# Side-chain preferences of a nanobody against uracil phosphoribosyltransferase

The site posed a problem of mixed chemistry. Nonpolar side chains from helices, strands and loops lay among serines and charged residues, so a binder had to cover hydrophobic surface without leaving buried polar groups unpaired. The target was uracil phosphoribosyltransferase from Thermoprotei, and the binder was a 123-residue nanobody. All structures and binding outcomes were computed predictions, and none was measured.

Target sequence: MPLFVLSKPITLHFLTQLRSKNTDQITFRKTLVRLGRIIGYEILNMLDYNIIEVETPLGVKAKGVYIYDLENIVIISILRAATPLVEGLLKALPTARLGVIAASRKETQVNLGYPKEMEVEIFYNKIPEINIKDNVIIADPMIATASTMLKALNIIKDKKPKRIFIVSIIISEYGLKRILESYPDVNIITVSIDPELDNRGYILPGLGDAGDRAFG

Starting nanobody: EVQLVESGGGVVQPGGSLRLSCAASGFTFPPNYMYWYRQAAGIERELIASIHEFGVADYVDSVKGRFTISRDNSENTMYLQMNSLRAEDTGLYYCTAFSYYRVGGEYQLFHYWGQGTLVTVSS

The predicted pose of the binder on its target:
Amino acid sequence: MPLFVLSKPITLHFLTQLRSKNTDQITFRKTLVRLGRIIGYEILNMLDYNIIEVETPLGVKAKGVYIYDLENIVIISILRAATPLVEGLLKALPTARLGVIAASRKETQVNLGYPKEMEVEIFYNKIPEINIKDNVIIADPMIATASTMLKALNIIKDKKPKRIFIVSIIISEYGLKRILESYPDVNIITVSIDPELDNRGYILPGLGDAGDRAFG
Amino acid sequence: EVQLVESGGGVVQPGGSLRLSCAASGFTFPPNYMYWYRQAAGIERELIASIHEFGVADYVDSVKGRFTISRDNSENTMYLQMNSLRAEDTGLYYCTAFSYYRVGGEYQLFHYWGQGTLVTVSS
């Protein structure tokens, strides 16, 4: 069970662009796409493969690798903010099947101490058939309380996929702890772990509302 | 045993400057994230600045442009340079660090806190 924090100059460069209030909407979306592609390549390195031989145009054989798990990928987009992130993932994983989940908050009060038990409701769920051979990637650029992600995980776990990956750009310390406590065998890939949530459940320092920043 | 020890607090007039230091010890590896928090009397602690082990920093809006966080991994020390201080900057300033590592097949998450150093901005 791994936690992968992609703390490299390139990913931190793009994260800085996302955090800056001065970054315009078009650049924000494009930067999410770029990060999605990088993350997709990182996931490819985690998949199962065979050693194979290929024949070059010179008529000689060379040993290589075939990532056979690439044929069994489902990406679940948590609408709406994940859309450009998933666009980037699809560039790295072009044969992946795509599903979508949309949820809304039911939070009616602020809990003292922290927003640990925000209620969410999934109001749209269109996912492809998932079986034991599939690697499922659930993408949400911002995982704050993890309430939406936990509900999505509950749906996907029941389908018994080969592996589950969670992909985010920023996950809170609180949300990370909740996911690991409930689903210790899930693979989590993120660029940053941020320390706080505000009283509305927004990540601090975060980047604001990713949906609003990408789409208005 | 992990320890974070702040120093450099004191009394300063509005518009003045202070430099806080945080000495870190007891870490097997440098923490991935270090932070400054502050707490005014009767208010919850608030995050004000963060710094990654590679030196990438971020700030809340109320201190951006006035405060600079920095980190010297060779000395295991973090700093906060505070300029153009205001009365609302008065409070107890905490150095913190976040670490994660694997124990018995499960990840453990730790957020460590120092004791705090007092900053008072008054005329």
């Amino acid at each position: 069970m791994p936690l992968f924090v992609l703390s490299k100059p390139i990913t931190l460069h793009f994260l800085t662009q996302l955090r800056s209030k001065n970054t315009d909407q078009i650049t924000f979306r494009k930067t999410l796409v770029r990060l999605g592609r990088i993350i997709g390549y990182e996931i490819l390195n985690m998949l199962d493969y065979n050693i194979i031989e290929v024949e070059t145009p010179l008529g000689v054989k060379a040993k290589g690798v075939y990532i056979y798990d690439l044929e069994n990928i489902v990406i679940i987009s948590i609408l709406r903010a994940a859309t450009p992130l998933v666009e980037g993932l699809l560039k790295a994983l072009p044969t992946a099947r795509l599903g979508v989940i949309a949820a809304s908050r039911k939070e009616t009060q602020v809990n003292l101490g922290y927003p640990k038990e925000m209620e969410v409701e999934i109001f749209y769920n269109k996912i492809p058939e998932i079986n034991i051979k599939d690697n499922v990637i659930i993408a949400d650029p911002m995982i704050a309380t993890a309430s939406t992600m936990l509900k999505a995980l509950n749906i996907i776990k029941d389908k018994k996929p080969k592996r589950i990956f969670i992909v985010s750009i920023i996950i809170s310390e609180y949300g990370l702890k909740r996911i690991l406590e409930s689903y210790p065998d899930v693979n989590i890939i993120t660029v940053s772990i941020d320390p706080e949530l505000d009283n509305r459940g927004y990540i601090l320092p975060g980047l604001g509302d990713a949906g609003d920043r990408a789409f208005g | 045993e992990v320890q974070l020890v702040e120093s450099g607090g004191g009394v300063v007039q509005p518009g003045g400057s202070l430099r806080l230091s945080c000495a870190a010890s007891g870490f097997t590896f440098p923490p991935n994230y270090m932070y400054w928090y502050r707490q005014a009397a009767g208010i919850e602690r608030e995050l004000i600045a963060s710094i990654h082990e590679f030196g990438v920093a971020d700030y809340v809006d109320s201190v951006k442009g006035r405060f600079t966080i920095s980190r010297d991994n060779s000395e295991n020390t973090m700093y906060l340079q505070m300029n153009s201080l205001r009365a609302e900057d008065t409070g107890l300033y905490y150095c913190t660090a976040f670490s994660y590592y694997r124990v018995g097949g499960e990840y453990q998450l730790f957020h460590y806190w120092g004791q705090g150093t007092l900053v008072t901005v008054s005329s």

Residues were numbered sequentially along each chain, without an antibody numbering scheme. Each step mutated the best design so far, called the baseline, and was judged against it.

## CDR1 and neighbouring aromatic residues

In step 1, mutation of binder Tyr35 to Pro was predicted to render the nanobody far less potent at binding. This CDR1 tyrosine had rested against target Pro195, whereas the variant could not be placed reliably on the target. Proline removed both the aromatic ring and a backbone amide hydrogen, so it may have disturbed the local fold as well as the contact. The baseline was kept.

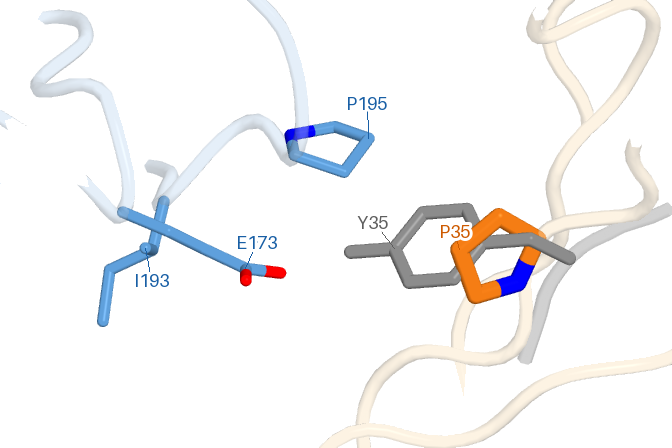
Binder Tyr35 (gray) to Pro (orange), overlaid on the earlier pose, with target Glu173, Ile193 and Pro195 (blue). In every panel, a dashed line is a polar contact in that particular model; the text goes by what most predictions agree on, which may be fewer bonds.

In step 2, the variant combining Tyr33 to Val with Phe54 to Tyr fell far short of the baseline in modelled binding. Binder Tyr33 had packed against target Ile193 and hydrogen-bonded to its backbone, while Phe54 in CDR2 had covered target Leu12. No dependable pose emerged, and both mutations were discarded. Valine could not supply that hydrogen bond, and the new tyrosine brought a hydroxyl to a nonpolar contact, but their effects could not be separated.

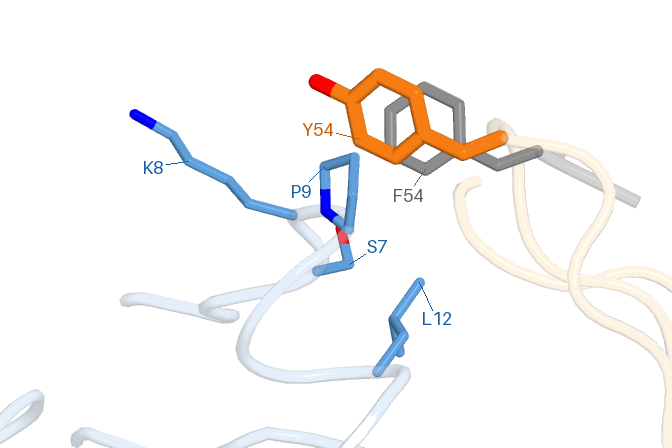
Binder Phe54 to Tyr, with target Ser7, Lys8, Pro9 and Leu12.

Under Phe98 to Trp in step 3, predicted affinity dropped steeply. The CDR3 phenylalanine had lain against target Glu173 and Ile193, and with tryptophan the binding arrangement became uncertain. The larger indole perhaps did not fit the space occupied by the phenyl ring, and Phe98 was retained.

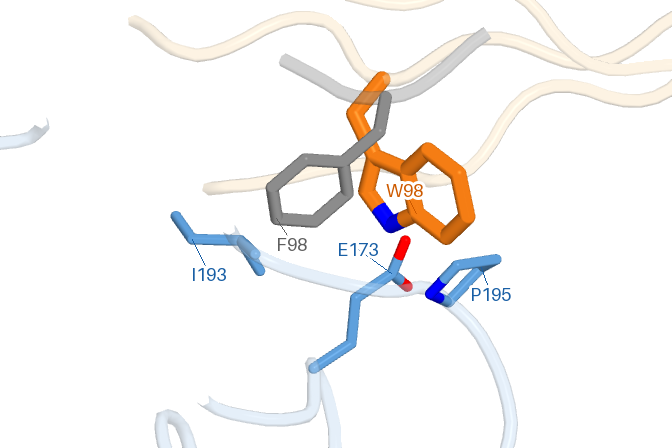
Binder Phe98 to Trp, overlaid on the earlier pose, with target Glu173, Ile193 and Pro195.

## CDR2 and CDR3 along the target's N-terminal segment

In step 4, Arg102 to Lys was expected to leave the binder about as potent as the baseline. The CDR3 arginine had only grazed target Met1, and lysine settled against it more fully. This contact at the chain terminus apparently mattered little, and the mutation was not carried forward.

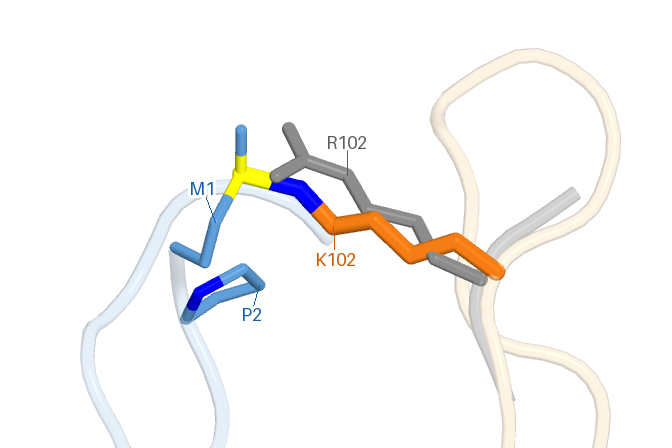
Binder Arg102 to Lys, with target Met1 and Pro2.

The His52 to Arg variant of step 5 far outperformed the baseline in computed binding. In CDR2, histidine had hydrogen-bonded to target Ser7 and packed against Ser7 and Leu12. Arginine instead formed hydrogen bonds to target Ser192 and the backbone of Val191, while binder Glu53 came into contact with target Ser7. The longer side chain, ending in several hydrogen-bond donors, probably reached acceptors that histidine could not. This variant became the baseline.

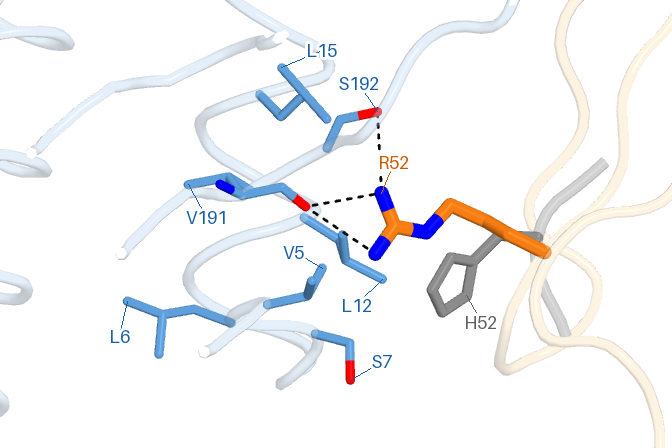
Binder His52 to Arg, with target residues including Ser7, Leu12, Val191 and Ser192.

With Tyr100 to His in step 6, modelled affinity moved downward. The CDR3 tyrosine had spanned target Leu3, Val5 and Ile193. Histidine no longer reached Val5, and binder Leu109 also lost its contact with target Leu180. A smaller, more polar ring seemed a poorer cover for this aliphatic patch, and Tyr100 stayed.

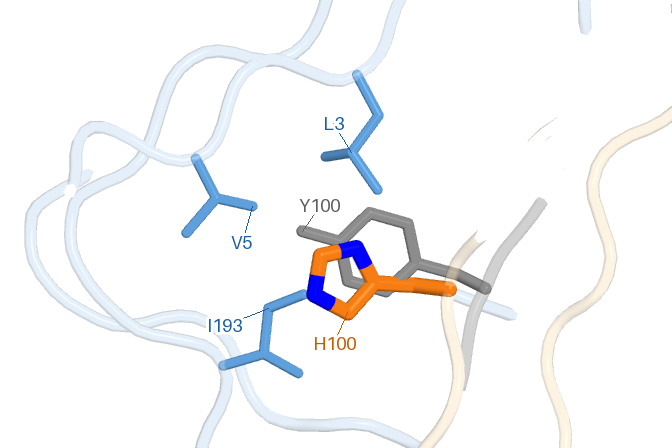
Binder Tyr100 to His, with target Leu3, Val5 and Ile193.

Step 7 paired Phe54 to Leu with Glu106 to Arg, which together were predicted to make the binder more potent. Leu54 preserved the phenylalanine's contacts with target Pro9 and Leu12. In CDR3, Glu106 had lacked a consistent partner, whereas Arg106 lay against target Pro184, and binder Tyr107 gained contact with target Leu180. Elsewhere, binder Leu47 left target Pro195, and binder Asp58 lost its salt bridge to target Arg19. The added CDR3 packing may have outweighed these losses, although neither mutation could be credited alone. Both entered the baseline.

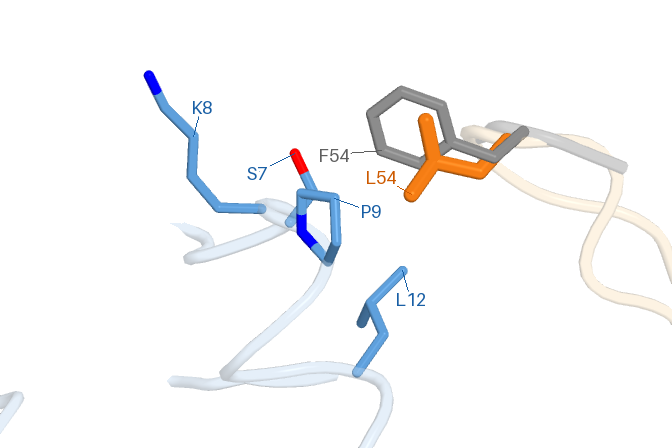
Binder Phe54 to Leu, with target Ser7, Lys8, Pro9 and Leu12.

## Around target Pro195, Ser7 and Ile193

In step 8, the Tyr35 to Trp variant underperformed the baseline in predicted binding. Tryptophan met target Pro195 as tyrosine had. Binder Leu47 also returned to that proline, and binder Asp58 regained its salt bridge to target Arg19 and touched target Pro205. These added contacts did not explain the decline, and Tyr35 was kept.

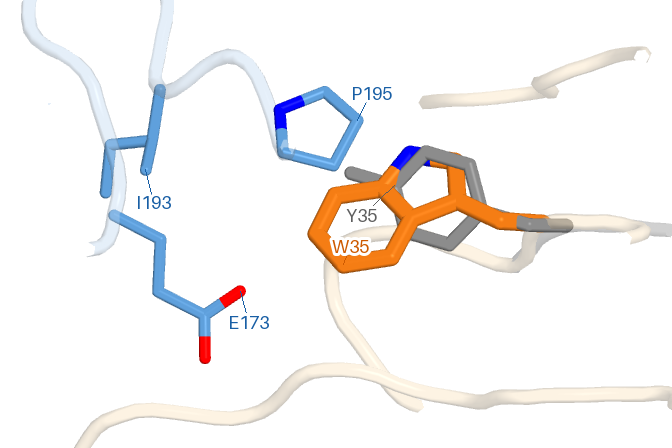
Binder Tyr35 to Trp, with target Glu173, Ile193 and Pro195.

Under Glu53 to Asn in step 9, computed affinity fell sharply. The CDR2 glutamate had leaned on target Ser7, and the variant yielded no trustworthy pose. Its length or charge may have helped to organize the loop beside binder Arg52, since the serine contact alone hardly accounted for so large an effect. The mutation was dropped.

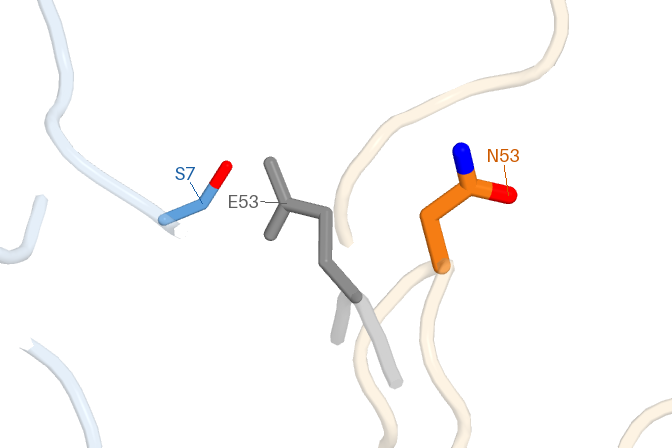
Binder Glu53 to Asn, overlaid on the earlier pose, with target Ser7.

In step 10, Phe98 to Glu was predicted to leave the binder far less potent. The ring that had packed against target Glu173 and Ile193 was gone, and the complex could not be modelled with confidence. A carboxylate was probably ill suited to lie between an acid and a hydrocarbon side chain. Together with the tryptophan result, this suggested that both size and nonpolar character mattered, and Phe98 remained.

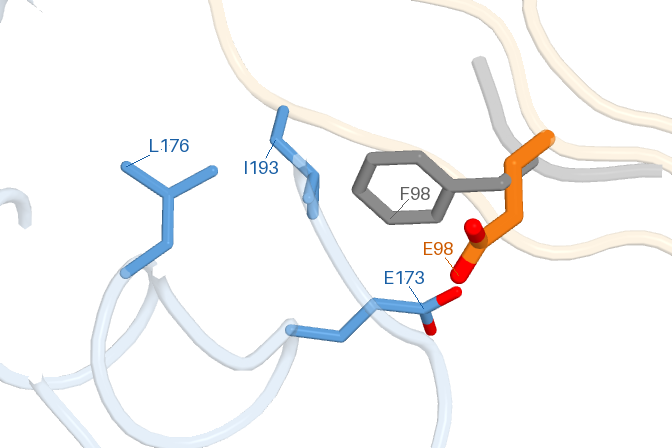
Binder Phe98 to Glu, overlaid on the earlier pose, with target Glu173, Leu176 and Ile193.

## The CDR3 and CDR2 flanks

The Tyr107 to Leu variant of step 11 roughly paralleled the baseline in modelled binding. Tyrosine had contacted target Pro2, Leu3 and Leu180 and hydrogen-bonded to the Leu3 backbone. Leucine kept the packing and added target Met1, but lacked the hydrogen bond. Binder Tyr100 meanwhile gained target Met1 and lost Ile193. These changes appeared either minor or mutually offsetting, and the baseline stood.

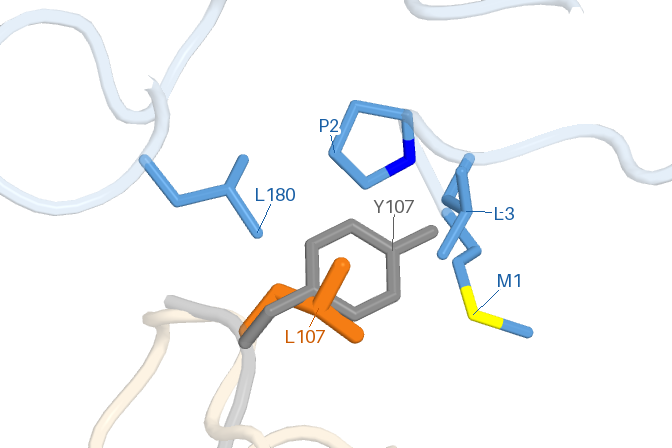
Binder Tyr107 to Leu, with target Met1, Pro2, Leu3 and Leu180.

With Tyr107 to Ile in step 12, predicted affinity scarcely moved. Isoleucine retained target Pro2 and Leu180 but gave up both the packing and the hydrogen bond at Leu3. Neither the aromatic ring nor that bond therefore seemed essential when a bulky hydrophobic side chain took the place. Tyr107 was nevertheless kept, as nothing had been gained.

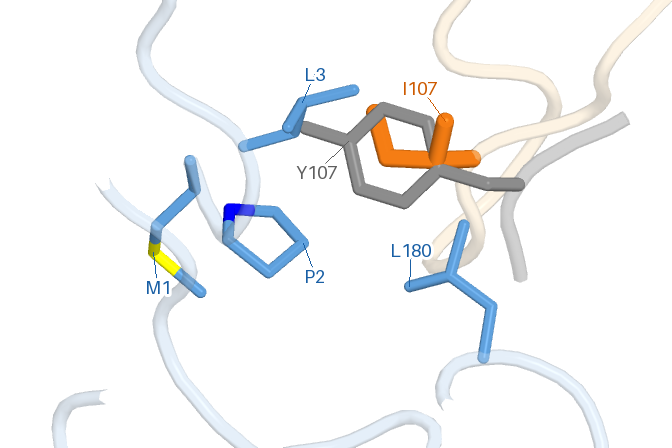
Binder Tyr107 to Ile, with target Met1, Pro2, Leu3 and Leu180.

In step 13, Val56 to Asn was expected to render the binder less potent. Either residue only brushed target Leu12, but binder Arg52 lost its hydrogen bond to target Ser192, and binder Glu53 parted from target Ser7. The return of binder Leu47 to target Pro195, and of the salt bridge between binder Asp58 and target Arg19, did not compensate. Valine may have acted indirectly by supporting the shape of CDR2, and it was retained.

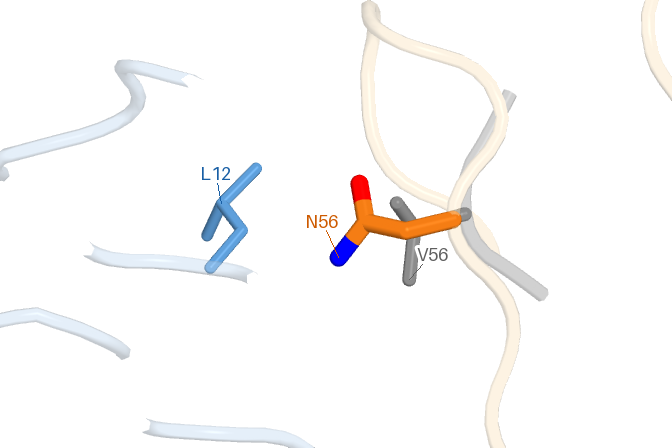
Binder Val56 to Asn, with target Leu12.

In step 14, the Leu109 to Gly variant greatly underperformed the baseline in computed binding. The CDR3 leucine had nestled against Leu176, Lys177 and Leu180 on a target helix, whereas glycine made only marginal contact with Lys177. Binder Leu54 also lost target Leu12, and binder Tyr107 lost its hydrogen bond to target Leu3. Removing the side chain probably uncovered the helix face and loosened the loop. The baseline was unchanged.

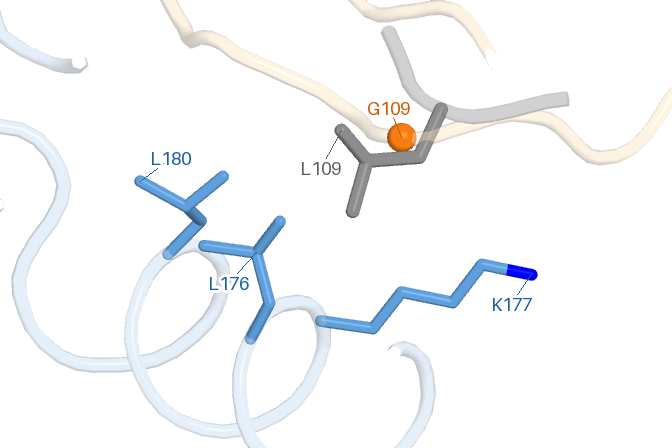
Binder Leu109 to Gly, with target Leu176, Lys177 and Leu180.

## The surface near target Ile193 and Arg19

Under Tyr33 to Arg in step 15, modelled affinity moved far downward. Tyrosine had provided both packing and a backbone hydrogen bond at target Ile193, and no reliable pose was found without it. Arginine could donate hydrogen bonds but presumably could not reproduce the fit of the ring, and its charge may have been unwelcome near target Arg19. Tyr33 was kept.

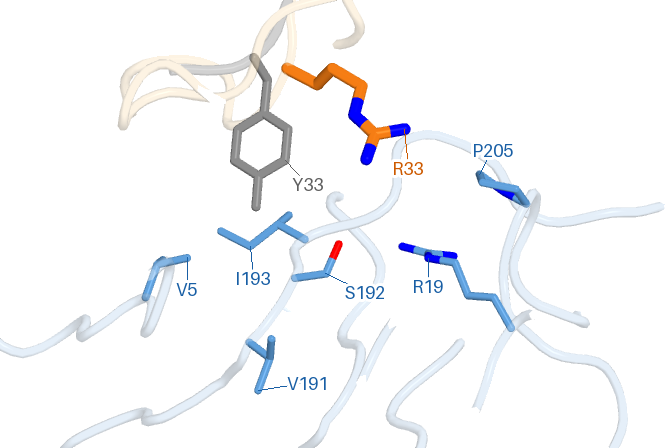
Binder Tyr33 to Arg, with target Val5, Arg19, Val191, Ser192, Ile193 and Pro205.

In step 16, Asp58 to Trp was predicted to render the binder more potent. In the baseline this CDR2 aspartate made only glancing contact with target Arg19, whereas tryptophan packed against target Pro205. Aromatic faces pair well with proline rings, so the gain plausibly came from exchanging an underused charge for a nonpolar contact. The mutation was adopted.

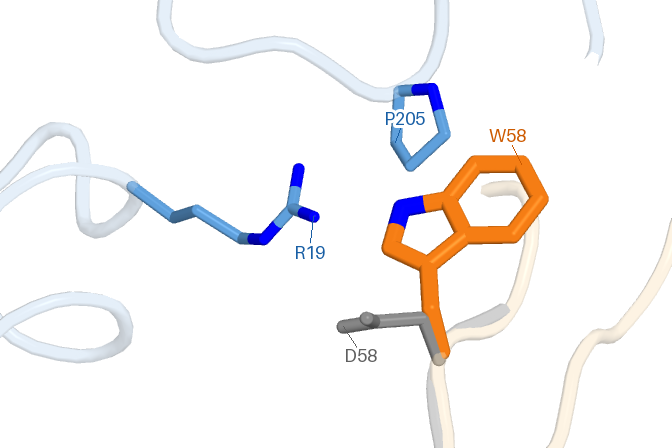
Binder Asp58 to Trp, with target Arg19 and Pro205.

## The whole interface

The best design overall came from step 16 and carried His52 to Arg, Phe54 to Leu, Asp58 to Trp and Glu106 to Arg. Its interface was modelled with confidence, and its predicted binding was far better than that of the starting nanobody.

Final nanobody: EVQLVESGGGVVQPGGSLRLSCAASGFTFPPNYMYWYRQAAGIERELIASIRELGVAWYVDSVKGRFTISRDNSENTMYLQMNSLRAEDTGLYYCTAFSYYRVGGRYQLFHYWGQGTLVTVSS

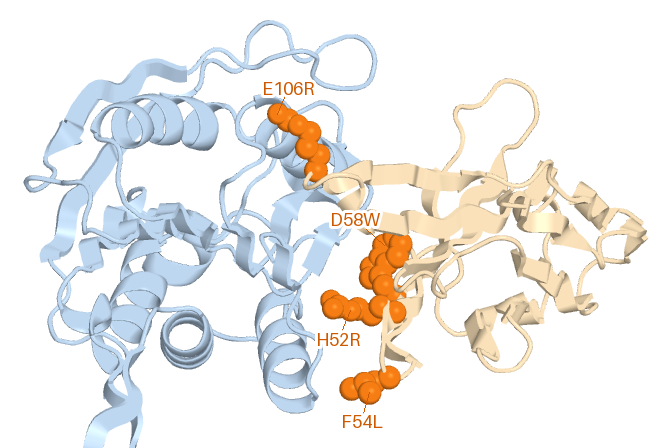
The final complex, with the target in pale blue, the binder in pale orange and side chains that differ from the start as orange spheres.

The predictions favored a closely fitted aromatic core, with binder Tyr33, Phe98 and Tyr100 around target Ile193 and binder Tyr35 on target Pro195, supported by binder Leu109 on the helix bearing target Leu176 and Leu180. They also favored hydrogen bonds to the target backbone, from Tyr33 and from a long donor, arginine, at binder position 52. Binder Tyr37 and His111 hydrogen-bonded to target Glu196 and Glu173, respectively, but were never varied.

Around that core, the models preferred tryptophan at binder position 58, retention of Glu53 and Val56, and Leu54 with Arg106 as a pair. Binder position 107 tolerated tyrosine, leucine or isoleucine, and position 102 tolerated arginine or lysine.

The predictions argued against tryptophan at binder positions 35 and 98, proline at 35, arginine at 33, glutamate at 98, histidine at 100, glycine at 109 and asparagine at 53 or 56. The salt bridge to target Arg19 appeared dispensable, and extra contacts did not by themselves bring stronger predicted binding.